Designing a minibinder against a HicB-like antitoxin

This site poses a problem of mixed chemistry: a binder must cover exposed hydrocarbon on a helix and neighboring strands while accommodating the acidic side chains around it. The target is a HicB-like antitoxin domain-containing protein from Candidatus Curtissbacteria. All structures and binding effects here are a prediction model's presumably sensible estimates, not measurements.

Target sequence: MKLPLTIKVFHEGTSKDAPWVSYNPELDVASCGPTEKKARENLKEAIDIVLSGAKEDGNLKELLRESGFELDEGKIKPPKVSVEEIVFPTI

Starting binder, 71 residues: SYFEMLLNFSERMLNVLEGEATEEEKEILKALREELDRLEEEDDESLVKEARKLARELIEMMQAYVKRKRQ

In silico complex, binder last:
Amino acid sequence: MKLPLTIKVFHEGTSKDAPWVSYNPELDVASCGPTEKKARENLKEAIDIVLSGAKEDGNLKELLRESGFELDEGKIKPPKVSVEEIVFPTI
Amino acid sequence: SYFEMLLNFSERMLNVLEGEATEEEKEILKALREELDRLEEEDDESLVKEARKLARELIEMMQAYVKRKRQ
Repeated sequence: MKLPLTIKVFHEGTSKDAPWVSYNPELDVASCGPTEKKARENLKEAIDIVLSGAKEDGNLKELLRESGFELDEGKIKPPKVSVEEIVFPTI
Repeated sequence: SYFEMLLNFSERMLNVLEGEATEEEKEILKALREELDRLEEEDDESLVKEARKLARELIEMMQAYVKRKRQ
């Protein structure tokens, strides 16, 4: 089953070994890595571990609902995500 | 295997966390490293539940690590 997930990735320059940070806001899971690609891969593995554990414990549906997913007749609908603009004083 | 993936994932997380651990985290990470070493030496896939528990602990520590770097 494929689950749509939001992934934020950014560079955090204070780390020597893993300056790329990845974050999934739906599940509140974070990871990092030496490259953007590795940070994404590490995050996806972390999420798989979290979801697989929740499924084995019988808590997967509760976890998904708490994370903002809608569960309707066997379908999983992710929360809406958008990137918007505001008027902002320049730095 | 899934057992091997859990151990490889846990080692990658430990490597990052140990490099920038707070004093409080160092004792916890030492215990988690010892658990990883034991699971790797046993190399017994029936211990997948223990390997998952280790990985879950490291996921929680990674979350805290990322949050404090942004504060």

The binder docks through its first and third helices. Each candidate is made from the baseline, the best design so far, and compared with it. Residues belong to the binder unless marked as the target's.

The first candidate is Tyr2Lys + Glu20Asp + Arg52Trp + Gln63Glu. Tyr2 grazes the target helix, Glu20 and Gln63 hydrogen-bond to target Ser15 and Asp28 respectively, and Arg52 pairs with target Glu56. It ranks far lower. The binder docks differently, with Trp52 against target Phe10 and Glu12, Glu63 against target Cys32, and Lys2 and Asp20 making no lasting contact. Losing the polar anchors together may explain the shift.

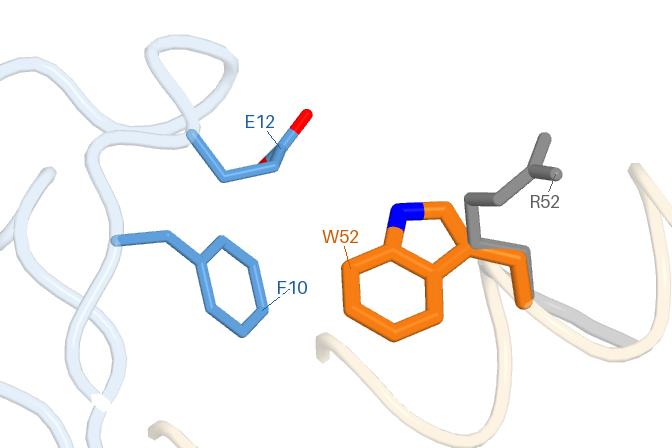
Arg52Trp near target Phe10 and Glu12, with the old binder laid onto the new pose (old side chain gray, new orange, target residues blue). Here and below, any dashes link polar atoms that lie close in one sampled model; only those that persist from model to model count as bonds in the text.

Next comes Met5His + Phe9Arg + Arg52Lys + Tyr65Ser. Met5 rests on target Ile49, Phe9 covers target Glu45, Ala46 and Ile49, Arg52 has its salt bridge, and Tyr65 brushes target Ser15 and Cys32. By the model, binding is far less likely, and no reliable docking emerges. Polar groups over the hydrophobic patch are a plausible cause.

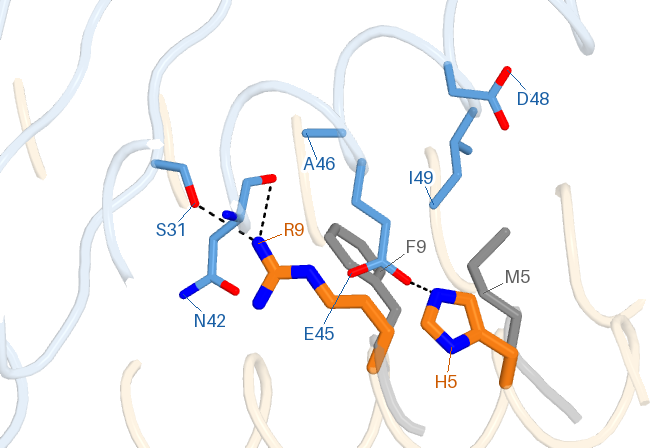
Phe9Arg and Met5His, with target Glu45, Ala46 and Ile49.

Tyr65Met + Lys67Arg changes that lightly touching tyrosine and a lysine with no stable contact. The candidate ranks lower. Arg67 pairs with target Asp28 and Met65 skims target Cys32, while Lys69 loses its hydrogen bond to target Thr14. Adding a salt bridge does not guarantee a gain.

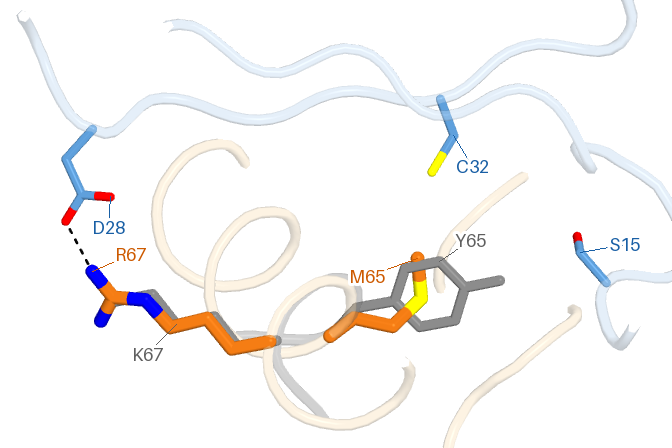
Lys67Arg and Tyr65Met, with target Ser15, Asp28 and Cys32.

Phe9Lys alone replaces the ring lying across target Glu45, Ala46 and Ile49. It ranks far lower. Lysine hydrogen-bonds to the backbone of target Asn42 but leaves target Ile49, and Val16, Glu20 and Gln63 also lose contacts. The ring's broad nonpolar face apparently helps seat the whole binder.

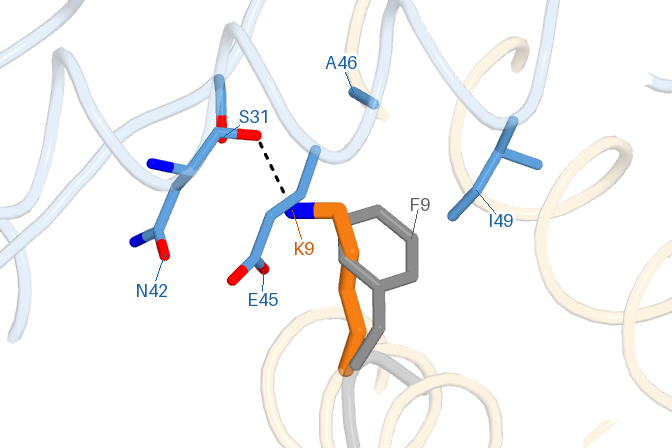
Phe9Lys, with target Asn42, Glu45, Ala46 and Ile49.

Met5Phe + Lys69Ile alters the methionine on target Ile49 and the lysine bonded to target Thr14. This pair ranks higher and becomes the baseline. Phe5 spans target Glu45 and Ile49, and Ile69 leans on target Glu12. Either may help by burying more surface, since even glutamate offers a hydrocarbon stem.

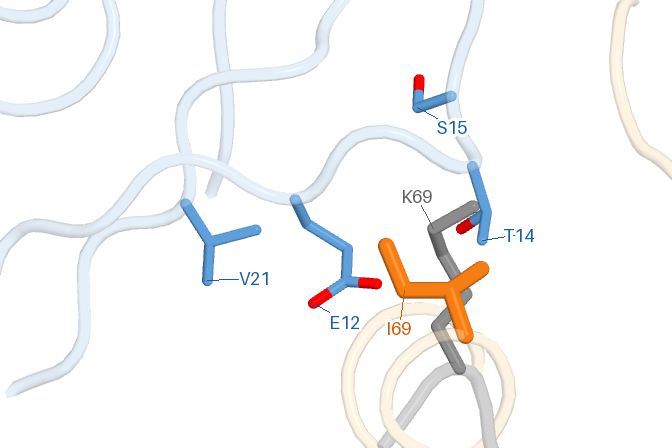
Lys69Ile, with target Glu12 and Thr14.

In Glu20Asp + Glu45Pro, the original Glu20 hydrogen-bonds to target Ser15 and the backbone of target Lys16, while the binder's Glu45 sits in a loop without steady target contact. The ranking is essentially unchanged, so neither is kept. The shorter Asp20 hardly reaches the target and Pro45 stays uninvolved, suggesting those hydrogen bonds contribute little.

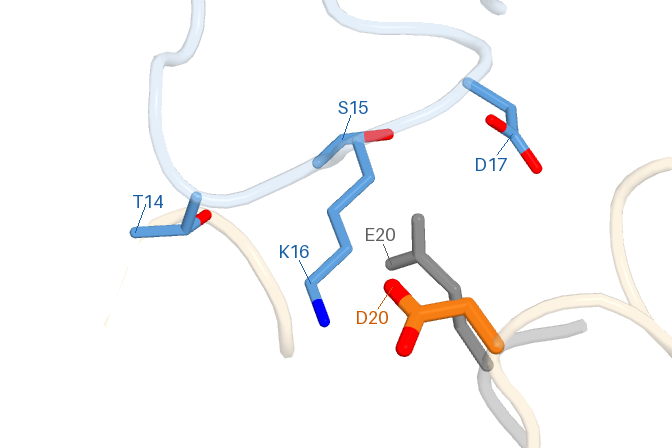
Glu20Asp, with target Thr14, Ser15 and Lys16.

Lys67Arg + Ile69Val involves a lysine now grazing target Asp28 and the isoleucine on target Glu12. The result is about level, and the baseline stays. Arg67 finds no lasting partner this time, and Glu20 loses its bond to target Ser15. Valine keeps the Glu12 contact, so a smaller branched side chain seems sufficient.

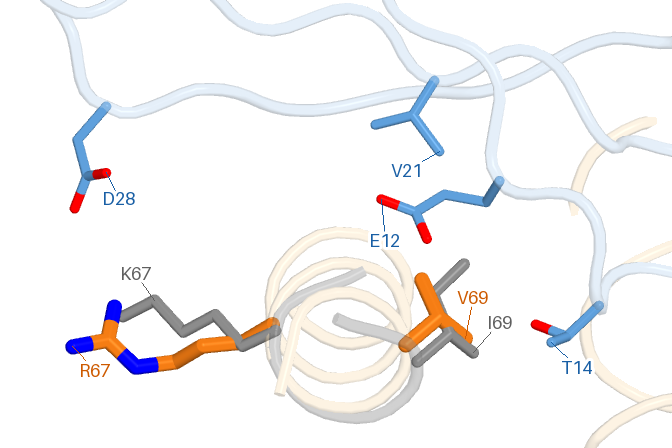
Ile69Val and Lys67Arg, with target Glu12 and Asp28.

Phe9Glu + Arg56Gln replaces the central ring and an arginine resting on target Val50. The model finds binding less likely. Glu9 still touches target Ile49 but puts negative charge beside target Glu45, which loses its salt bridge to Arg12. Gln56 makes only glancing contact. Charge repulsion at position 9 is the likelier culprit.

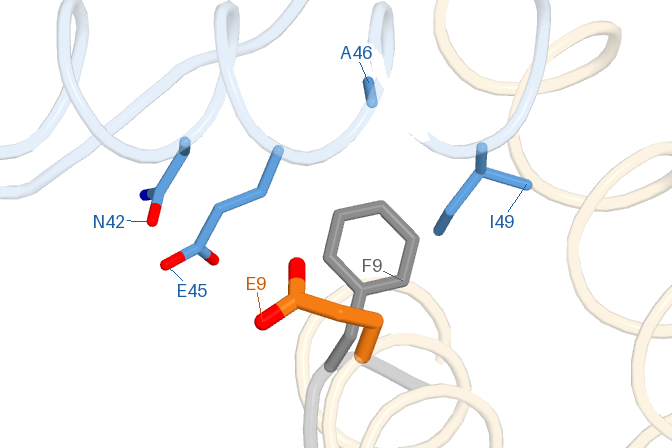
Phe9Glu, with target Glu45, Ala46 and Ile49.

Arg56Glu, on its own, swaps the charge of that residue against target Val50. It ranks higher and is carried forward. Glu56 only skims target Ile49 and Gly53, but Arg52 gains a salt bridge to target Asp57. Perhaps removing a bulky positive neighbor lets Arg52 settle against the target's acids.

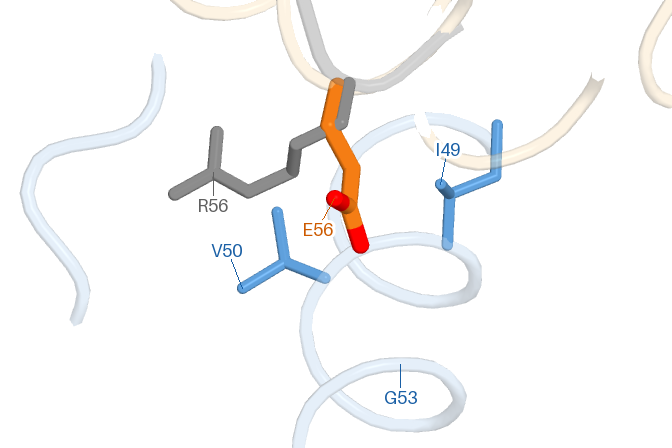
Arg56Glu, with target Ile49, Val50 and Gly53.

Phe9Met + Arg52Glu changes the ring on the target helix and the arginine now bridging target Glu56 and Asp57. Binding becomes far less likely by the model, which cannot place the binder with confidence. Glu52 would face two like charges and methionine lacks the ring's flat face, but their effects cannot be separated.

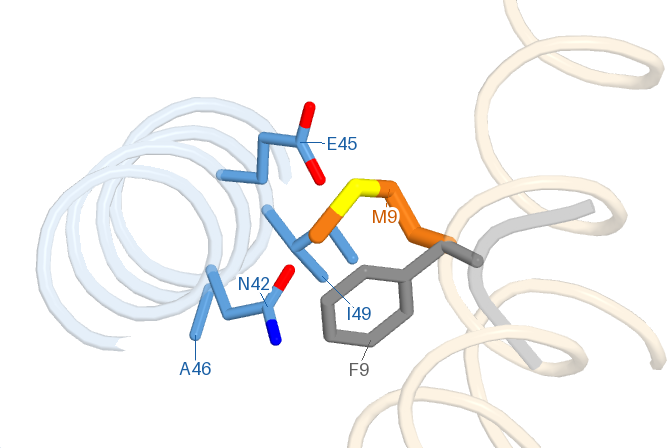
Phe9Met, with target Glu45, Ala46 and Ile49.

Glu56Met + Gln63Asp replaces a marginal contact and the glutamine bonded to both the side chain and backbone of target Asp28. This candidate ranks far lower, with no dependable docked structure. An aspartate beside target Asp28 could be repelled, though Met56 may share the blame.

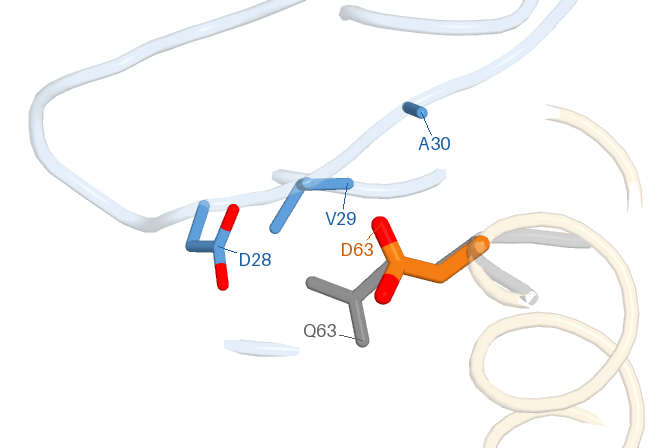
Gln63Asp near target Asp28, Val29 and Ala30, with the variant laid onto the earlier design's pose.

Leu6Tyr + Arg52Asn + Ile59Leu + Gln63Lys covers both interface helices. Leu6 touches target Ile49, Ile59 touches target Ala46, Ile49 and Val50, and Arg52 and Gln63 hold their acidic partners. The combination ranks far lower. Tyr6 stays on target Ile49 and Lys63 pairs with target Asp28, but Asn52 trades the salt bridges for a backbone hydrogen bond and Leu59 leaves target Val50. Those losses probably outweigh the new charge pair.

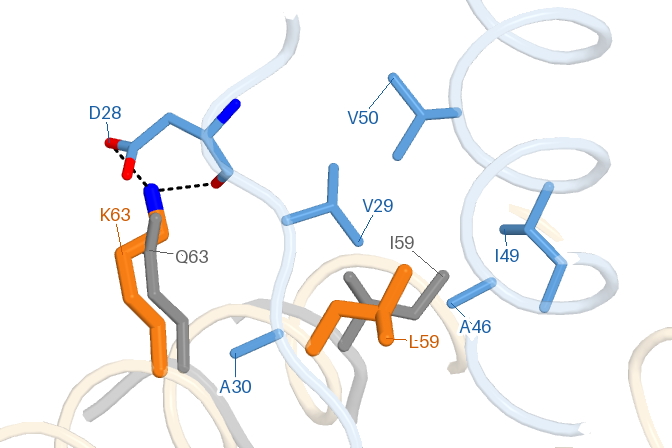
Ile59Leu and Gln63Lys, with target Asp28, Ala46, Ile49 and Val50.

Asn15Asp + Gln63Asn changes a residue without steady contact and the glutamine on target Asp28. The ranking barely moves, and neither is adopted. Asp15 remains unengaged, while Asn63 hydrogen-bonds to the backbone of target Ala30. A neutral polar group can apparently use either part of this strand.

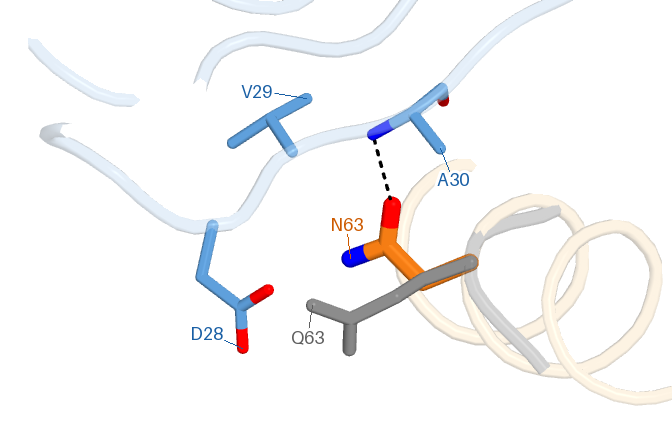
Gln63Asn, with target Asp28, Val29 and Ala30.

Phe5Arg + Leu6Asp replaces two side chains lying on target Ile49. By the model, this candidate is far less likely to bind. Arg5 preserves the ring's contacts and adds a salt bridge to target Asp48, but Asp6 hardly reaches target Ile49. Surrounding that isoleucine with charges probably costs more than the bridge returns.

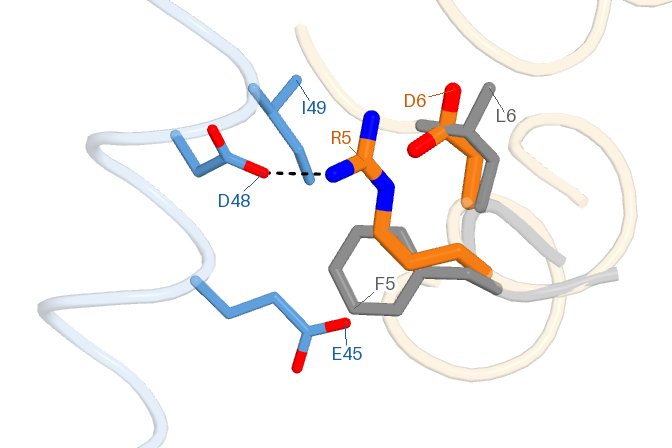
Phe5Arg and Leu6Asp, with target Glu45, Asp48 and Ile49.

Then comes Tyr2Arg + Val16Ile + Val48Ala + Gln63Thr. Tyr2 brushes target Asp48, Ile49 and Ser52, Val16 rests on target Ala18, Val48 has no regular partner, and Gln63 holds target Asp28. It ranks higher, and all four enter the baseline. Arg2 pairs with target Asp48 and hydrogen-bonds to target Ser52, Ile16 meets target Cys32, and Ala48 stays unengaged. Thr63 nestles against target Ala30 and bonds to its backbone. Any of these contacts could contribute.

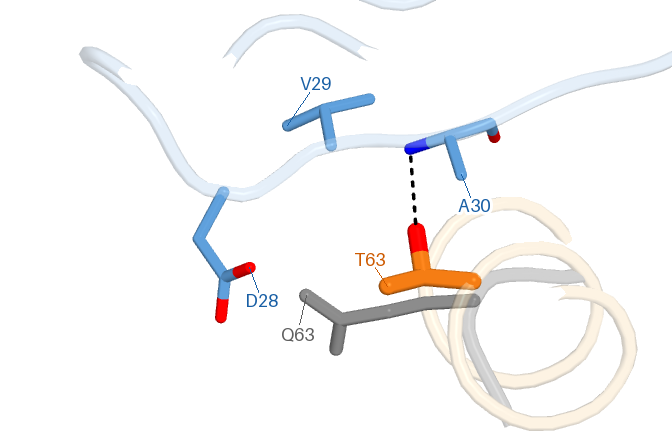
Gln63Thr, with target Asp28, Val29 and Ala30.

Glu56Gln neutralizes a residue that skims target Ile49 and Gly53. It ranks about the same and is not kept. Glutamine also touches only lightly, and Arg52 loses a backbone hydrogen bond to target Gly53. The tie suggests that the earlier gain here came from removing arginine rather than adding negative charge.

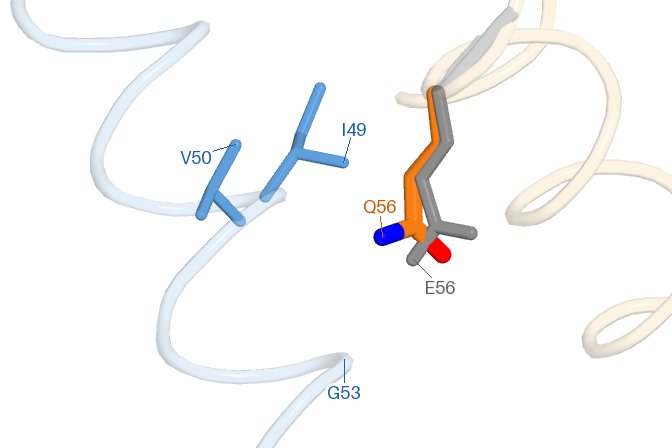
Glu56Gln, with target Ile49, Val50 and Gly53.

The best design overall carries Tyr2Arg + Met5Phe + Val16Ile + Val48Ala + Arg56Glu + Gln63Thr + Lys69Ile. It ranks far higher than the start, and its interface is predicted with confidence.

Its sequence: SRFEFLLNFSERMLNILEGEATEEEKEILKALREELDRLEEEDDESLAKEARKLAEELIEMMTAYVKRIRQ

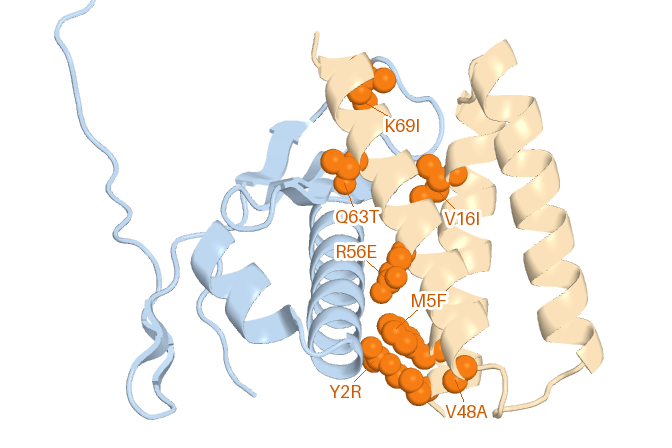
The final complex, target pale blue and binder pale orange, with side chains that differ from the start as orange spheres.

The predictions favor a nonpolar core around target Ala46, Ile49 and Val50, supplied by Phe5, Leu6, Phe9, Ala55 and Ile59, with the clearest evidence for Phe9. Ile16, Met62 and Val66 extend that cover over the target's strands, and isoleucine or valine suits position 69. Positive charge fits at the rim: Arg2 meets target Asp48, Arg12 meets target Glu45, and Arg52 meets target Glu56 and Asp57. Every candidate lacking Arg52 ranks far lower, though each has other replacements too. Position 63 suits a neutral hydrogen-bonding side chain such as threonine, and position 56 takes glutamate or glutamine. The model's results argue against charges in the core, acids facing the target's acids, arginine at position 56, and giving up nonpolar packing for an extra salt bridge.